# Shaping a minibinder against pyridoxamine 5'-phosphate oxidase

The target is pyridoxamine 5'-phosphate oxidase from Actinomycetes: MASWQDVERAEPEFAQRVRALFDAHKHKTIATLRADGSPRISGIEAVFEGGELVFGSMPNARKGADLRSDPRFALHSATVDPVEGAEAQWPGEAKISGRAIAAGPITEERDGDRFHADIAEVVHTHLNQEATMLVIEWRSPPQGLRRIERE

The starting binder is an 83-residue minibinder: SSAERFRRGFLKLYNLAIKIHKENPGWTLDEVLEKAGEILGSNPKEADAKDVLDRFYNLFRKSDSVADLLSFMAMELADMEVD

Predicted starting complex, target first:
């Protein structure tokens, strides 16, 4: 597993494209696990700061309780549809998954939870110039970047 | 419960911020938050909302605009426990 900085150092152009997709909109979507293992989807403002992917939760937030119980998460960028006739300009979409590492409270009064991502996988999906789907995967060592093209 | 009190205070602050924003569309985020503090601080029945504002003031001020703060607050309210 890796920090965001590790992903940037290993694959700088790939990381820049993924970051741009996440930074394009403030609200992302996070998947977490309930105590019984069932999935939860929540909105979240995840940001890249100081070589880390950082996100948080309010006090008593369900996603925060989930992450304290089972730190596994998956984040999805905001999505936009391809524009007909300009499919090659579609920015694609991205996913980042891993484990949320507790990084203290949100406030000086010890409210809420802040997390840093310990990243297991980063995926970028976009169309190539011929309008076929291209999926780019990155995994922390020993797996590296894998490029998959699909028609 | 303390979770329920937090949610109620958060919701009241959210509704107040919407009202201030609608009544004062040209105001900055700081002006809206300051006005909310004045209104909540003058009413003992709004202590829970005032507490939320005071505890999270610095976080709320990091939003880029009133609209962004309201969107953030709505998103967080949707994930809060009710019981």
């Amino acid at each position: 597993m890796a920090s965001w900085q590790d992903v940037e150092r290993a694959e700088p152009e790939f990381a820049q494209r993924v970051r741009a997709l996440f930074d394009a909109h403030k609200h992302k979507t996070i998947a977490t696990l309930r105590a019984d293992g069932s999935p939860r989807i929540s909105g979240i403002e995840a940001v890249f700061e100081g070589g880390e992917l950082v996100f948080g939760s309010m006090p008593n937030a369900r996603k925060g309780a989930d992450l304290r119980s089972d730190p596994r998460f998956a984040l999805h960028s905001a999505t936009v549809d391809p524009v007909e006739g300009a499919e090659a300009q579609w920015p694609g979409e991205a996913k980042i998954s891993g484990r949320a590492i507790a990084a203290g409270p949100i406030t000086e009064e010890r409210d809420g939870d802040r997390f840093h991502a310990d990243i297991a996988e980063v995926v970028h999906t976009h169309l190539n110039q011929e309008a076929t789907m291209l999926v780019i995967e990155w995994r922390s060592p020993p797996q590296g970047l894998r490029r998959i093209e699909r028609e | 419960s303390s979770a329920e009190r937090f949610r109620r205070g958060f919701l009241k602050l959210y509704n107040l911020a919407i009202k201030i924003h609608k009544e004062n569309p040209g105001w900055t985020l700081d002006e809206v938050l300051e006005k909310a503090g004045e209104i909540l601080g003058s009413n003992p029945k709004e202590a829970d909302a005032k507490d939320v504002l005071d505890r999270f003031y610095n976080l709320f001020r990091k939003s880029d605009s009133v609209a962004d703060l309201l969107s953030f607050m709505a998103m967080e309210l949707a994930d809060m426990e009710v019981d």

Every structure and every effect on binding described here comes from computation rather than experiment.

## The hydrophobic center around target Met58

Benchmarked against the starting design, the Phe10Thr + Met75Trp variant ranks lower for predicted binding. Binder Met75, on helix 4, originally lies against target His27, Gly43 and Ile44, while binder Phe10 only grazes target Met58. The variant cannot be placed reliably on the target. A rigid tryptophan may not fit where flexible methionine does, though the lost ring at position 10 could also matter.

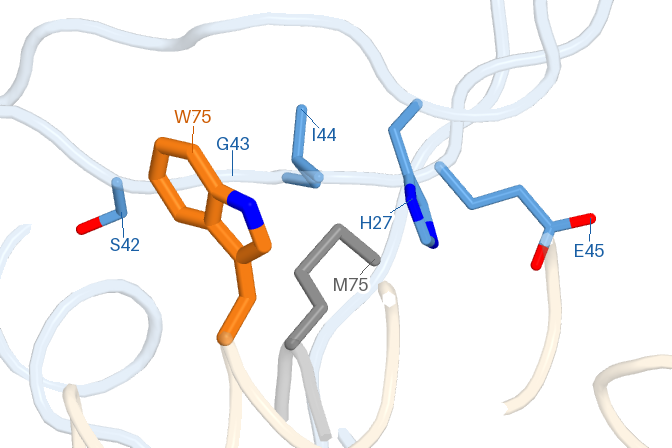
Met75Trp near target His27, Gly43 and Ile44, with the old side chain gray, the new one orange and target residues blue. Here and below, any dashes link polar atoms that lie close in one sampled model; a bond that most other predictions lack is treated as absent in the text.

Phe56Tyr + Met75Asn + Met80Asp leaves the binder's predicted hold looser than that of the starting design. Binder Phe56, on helix 3, normally rests on target Met58, Pro59, Thr107 and Asp111, and binder Met80 also covers Met58. All three mutations add polarity to packing side chains, and the cost of burying polar groups may be why no clear binding mode emerges.

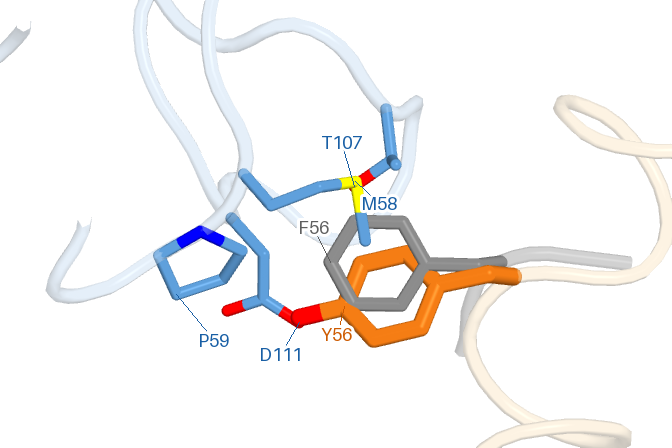
Phe56Tyr beside target Met58, Pro59, Thr107 and Asp111.

In the model, Leu59Ile + Phe72Leu renders the binder far less sticky toward the target. Beforehand, binder Leu59 meets target Ile106, and binder Phe72 spans target Glu45 and Met58. Afterward, the docking is uncertain. Both replacements are hydrophobic, which suggests that shape and size matter as well as greasiness.

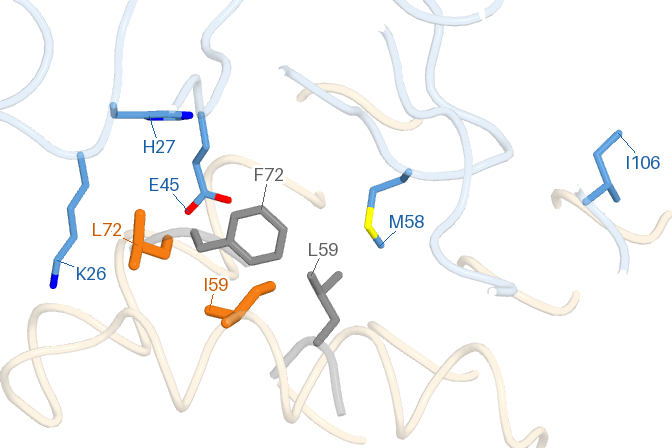
Phe72Leu and Leu59Ile with target Glu45, Met58 and Ile106.

For the binder carrying Phe72Gln + Met80Ala, computed association is strongly disfavored relative to the starting design. Both original side chains press on target Met58. A polar amide and a methyl group probably cover it poorly, although there is no dependable complex to inspect.

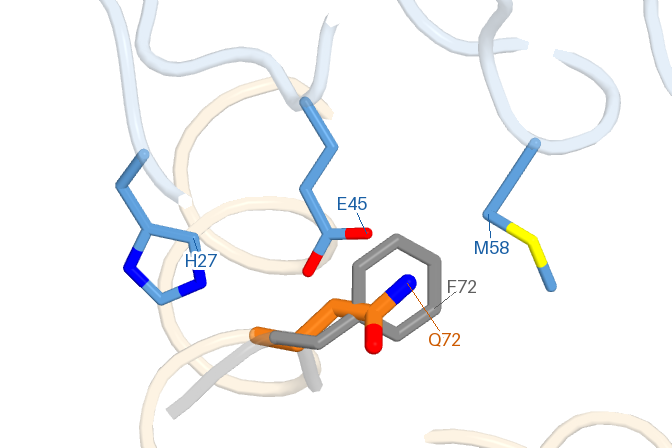
Phe72Gln among target His27, Glu45 and Met58.

## The target's Pro59 to Lys63 segment

Computationally, Ala3Gly + Met80Gln + Val82Thr binds favorably compared with the starting design. Binder Gly3 trades alanine's packing on target Asn60 for a backbone hydrogen bond. In the binder's tail, Gln80 leaves target Met58 and hydrogen bonds to target Asn60 and the Pro59 backbone. Binder Glu81 gains contacts with Asn60 and a salt bridge to target Arg62, which position 82 still only brushes. A neutral amide plausibly suits this loop because it both donates and accepts hydrogen bonds, but no mutation is tested alone. All three carry forward into the best design so far.

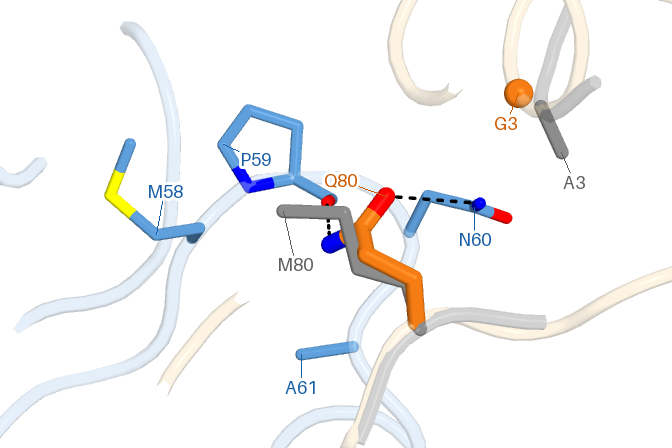
Met80Gln and Ala3Gly around target Met58, Pro59 and Asn60.

For predicted binding, Phe6Tyr + Ser71His is highly detrimental. In the best design so far, binder Phe6, on helix 1, sits against target Met58 and Pro59, and binder Ser71 hydrogen bonds to target His27. Both side chains grow, so crowding could explain why the variant finds no convincing position.

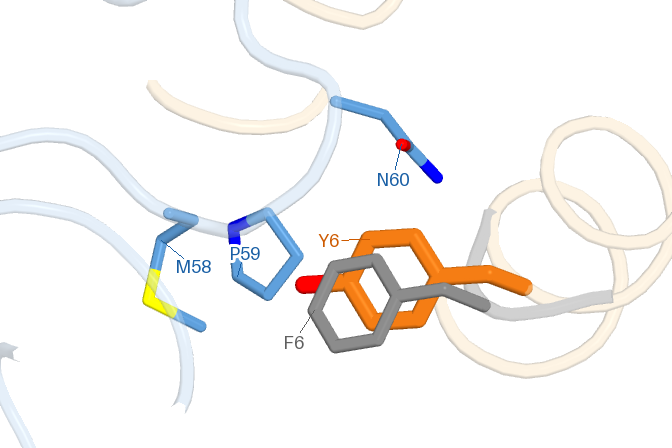
Phe6Tyr next to target Met58, Pro59 and Asn60.

Against the best design so far, Phe56Leu + Asp68Glu + Asp79His ranks far lower for predicted binding. Binder Asp79, on helix 4, normally hydrogen bonds to the backbone of target Arg62 and Lys63 and forms a salt bridge with Lys63. Bulkier histidine lacks the negative charge for that role. The variant also removes the Phe56 ring and lengthens the acid facing target Lys26, so its uncertain placement has several possible causes.

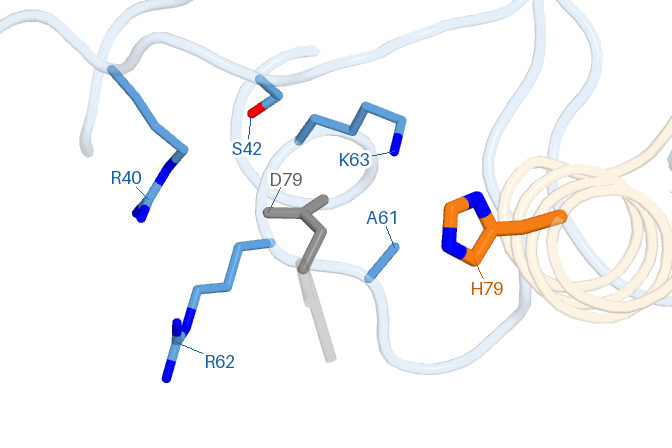
Asp79His, laid onto the earlier design's pose, near target Arg40, Arg62 and Lys63.

Phe6Tyr + Glu81Gln + Thr82Lys leaves the modelled hold looser than in the best design so far. Binder Tyr6 contacts target Pro59 and Asn60 instead of Met58 and Pro59, while binder Leu59 picks up Met58. In the tail, Gln81 loses the salt bridge to target Arg62 and some hydrogen bonding to Asn60, and Lys82 makes no lasting contact. Tyr6 allows a defined complex here, hinting that Ser71His contributes to the larger loss seen earlier.

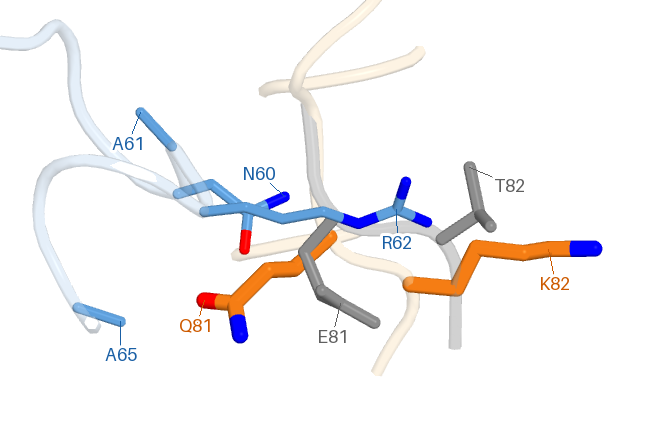
Glu81Gln and Thr82Lys beside target Asn60, Ala61 and Arg62.

Ala17Leu + Glu81Gln is predicted to make the binder stickier, and both mutations join the best design so far. Binder Gln81 again gives up the salt bridge but keeps its backbone hydrogen bonds to target Asn60. Elsewhere, binder Arg55 gains packing on target Glu109, and binder Asp68 gains a salt bridge to target Lys26. Leu17, on helix 1, has no steady contact with the target and might act through the binder's own fold. Since Glu81Gln appears in both a gain and a loss, its own effect is unresolved.

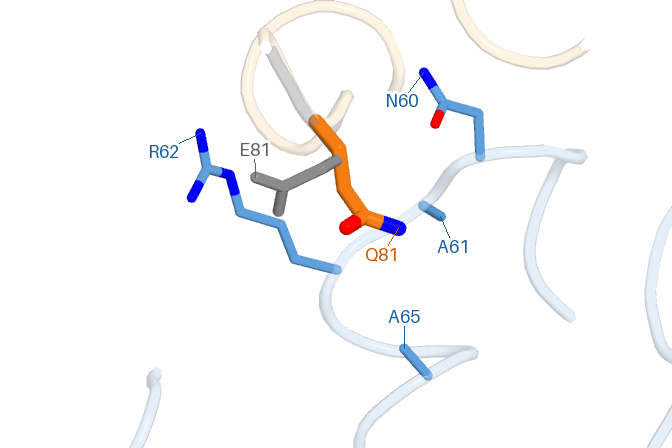
Glu81Gln with target Asn60, Ala61, Arg62 and Ala65.

## The binder's helical face

With Phe56Leu + Phe72Asn, predicted association is strongly disfavored relative to the best design so far. Both original rings lie on target Met58, and between them they also reach target Glu45, Pro59, Ile106, Thr107 and Asp111. The smaller replacements yield no trustworthy complex, probably because they cannot cover so broad a surface.

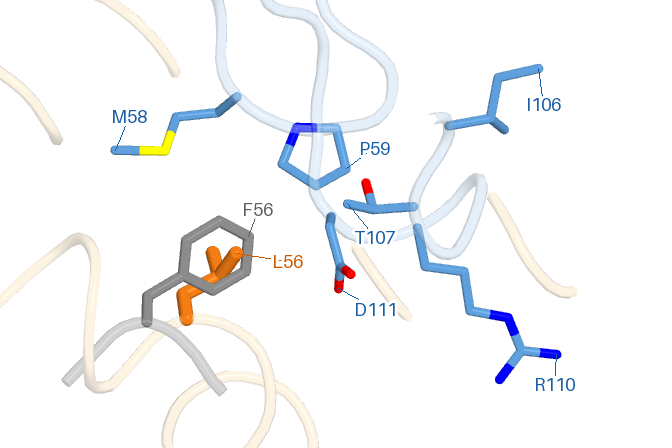
Phe56Leu among target Met58, Pro59, Ile106, Thr107 and Asp111.

Computationally, Ser2Glu + Asn58Pro + Ser71Asn binds comparably to the best design so far, and it is not kept. Binder positions 2 and 58 have no persistent target contact before or after. Asn71 loses serine's hydrogen bond to target His27, which suggests that this bond is dispensable.

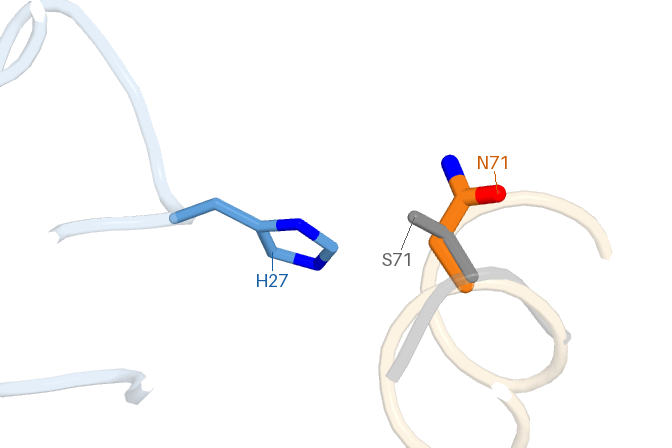
Ser71Asn opposite target His27.

For modelled binding, Leu59Pro + Phe72Ile + Asp79Asn is severely detrimental. Binder Leu59 only skims the target at this stage, but proline may distort helix 3. Isoleucine removes the ring lying on target Glu45 and Met58, and asparagine removes the charge that pairs with target Lys63. Without a reliable structure, these effects remain conjecture.

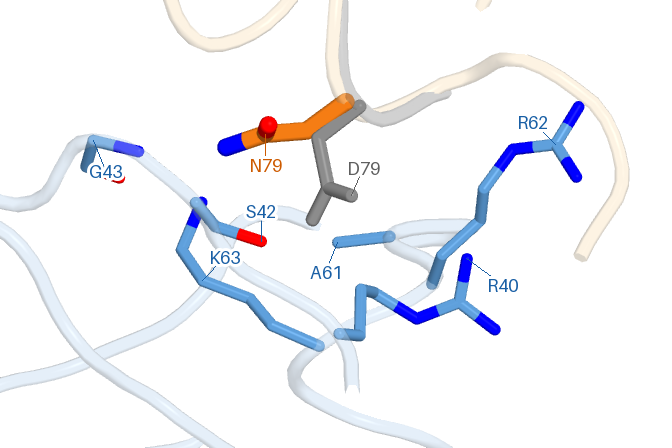
Asp79Asn, laid onto the earlier design's pose, near target Ala61, Arg62 and Lys63.

Benchmarked against the best design so far, Phe56Ser + Glu76Pro ranks far lower for computed binding. Serine is too small to reproduce the broad packing of binder Phe56. Binder Glu76 normally leans on target Met58 and pairs with target Lys63, whereas proline has no charge and may bend helix 4. The variant's position on the target is unresolved.

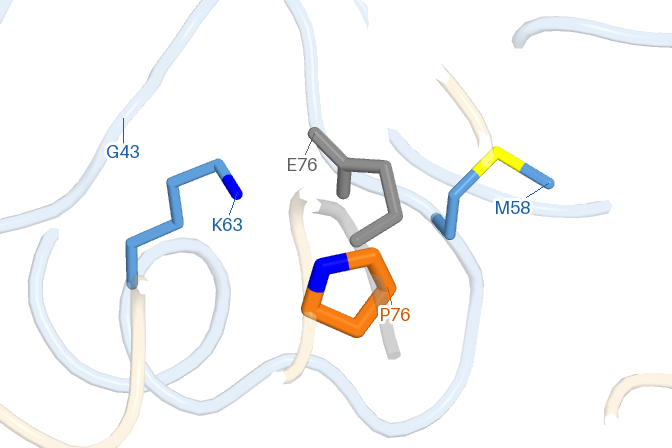
Glu76Pro, laid onto the earlier design's pose, with target Gly43, Met58 and Lys63.

Phe6Arg + Leu59Asn + Asp68Ser leaves the expected hold far looser. The first two mutations put charged or polar groups where hydrophobic ones face target Met58, Pro59 and Ile106. The third removes an acid paired with target Lys26. Any of these could account for the lack of a credible complex.

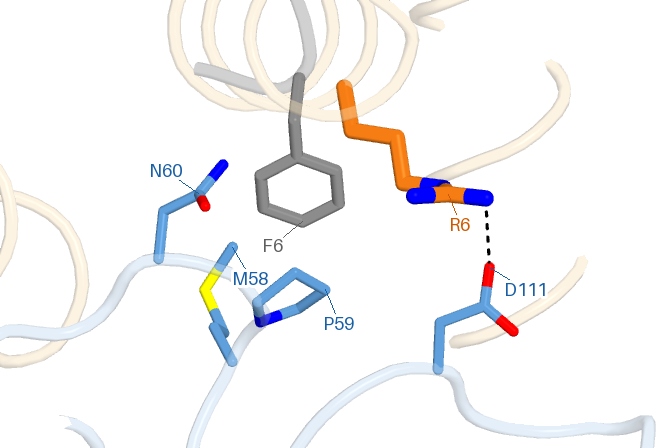
Phe6Arg near target Met58, Pro59, Asn60 and Asp111.

## Polar contacts along helices 3 and 4

In the prediction, Arg7Ala + Arg55Glu + Phe72His renders the binder much less sticky. Binder Arg55 originally forms a salt bridge with target Asp111. Glu55 hydrogen bonds to target Thr107 but brings a like charge close to Asp111. Binder His72 keeps target Glu45 and loses Met58, while position 7 stays marginal. Binder Phe10 also comes off Met58, and binder Phe56 off Asp111. Repulsion and thinner hydrophobic packing probably both contribute.

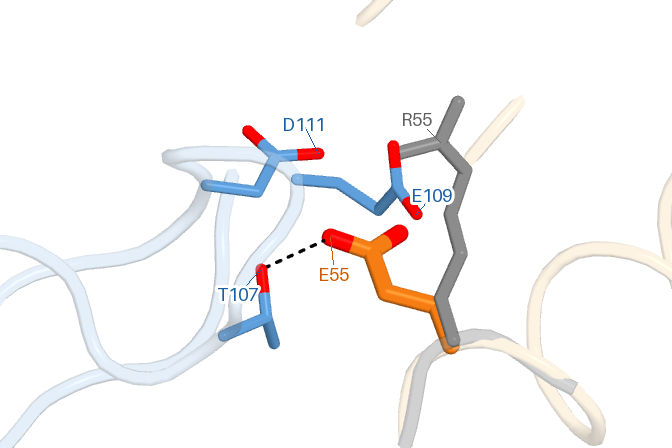
Arg55Glu facing target Thr107, Glu109 and Asp111.

For the binder carrying Asn58Pro + Leu70Ile + Ser71Asn, predicted association is favored over the best design so far, and all three mutations are kept. Binder positions 58 and 70 make no steady target contact in either form, and position 71 goes from a hydrogen bond to a glancing touch on target His27. The contacts do not explain the gain. The earlier, neutral variant has Ser2Glu in place of Leu70Ile, so Ile70 may help, Glu2 may hinder, or both.

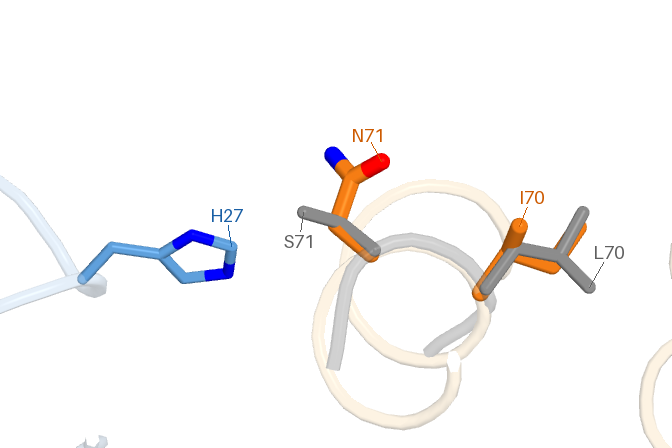
Ser71Asn and Leu70Ile with target His27.

Computationally, Asp68Gln + Ala78Glu + Asp79Thr binds very unfavorably compared with the best design so far. It removes the binder acids at 68 and 79 that pair with target Lys26 and Lys63, and no well-defined complex results. A new acid at position 78, where alanine only grazes target Arg62, apparently cannot stand in for them.

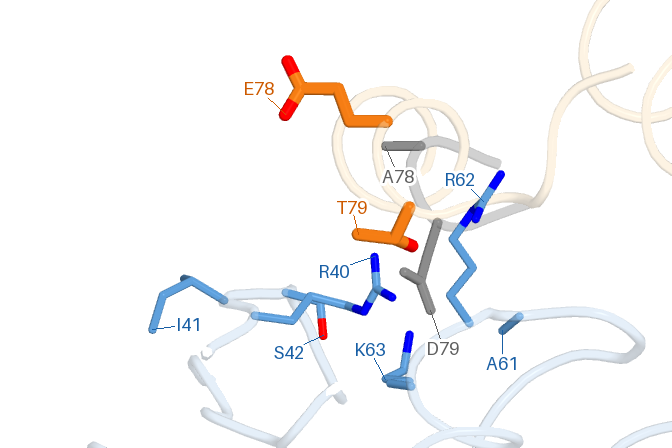
Asp79Thr and Ala78Glu near target Arg40, Ser42, Arg62 and Lys63.

## The whole interface

The best design overall carries Ala3Gly + Ala17Leu + Asn58Pro + Leu70Ile + Ser71Asn + Met80Gln + Glu81Gln + Val82Thr. It is predicted to bind far better than the starting design, and its interface is modelled with confidence.

Final sequence: SSGERFRRGFLKLYNLLIKIHKENPGWTLDEVLEKAGEILGSNPKEADAKDVLDRFYPLFRKSDSVADLINFMAMELADQQTD

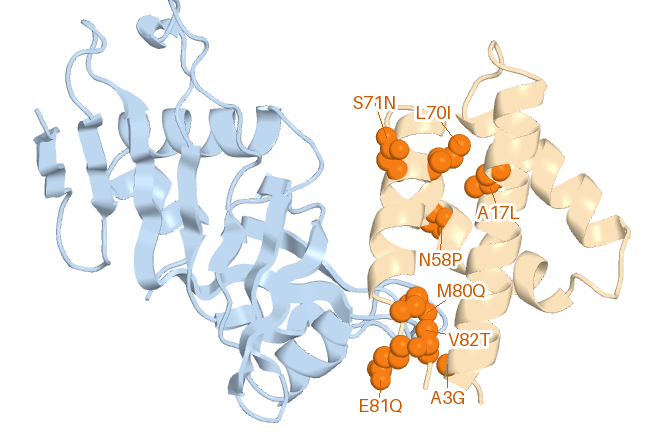
The final complex, with the target pale blue, the binder pale orange and side chains that differ from the start as orange spheres.

The predictions favor a hydrophobic center in which binder Phe6, Phe10, Phe56 and Phe72 surround target Met58, with flexible Met75 against target His27 and Gly43 to Glu45. Around it they favor complementary charges: binder Asp64 and Asp68 for target Lys26, binder Arg55 for target Asp111, and binder Glu76 and Asp79 for target Lys63, with Asp79 also bonding to the target backbone. At target Asn60, the preferred design offers hydrogen bonds from binder Gln80 and the backbones of Gly3 and Gln81.

The predictions disfavor variants that shrink the central rings or make them polar, replace Met75 or Asp79, reverse the charge at position 55, or put proline at the target-facing helical positions 59 and 76. Because the mutations come in groups, these warnings are firmest for Phe56, Phe72 and Asp79, where several different replacements all accompany losses. The predicted gains come from leaving that center intact while adjusting the binder's ends and positions with little target contact.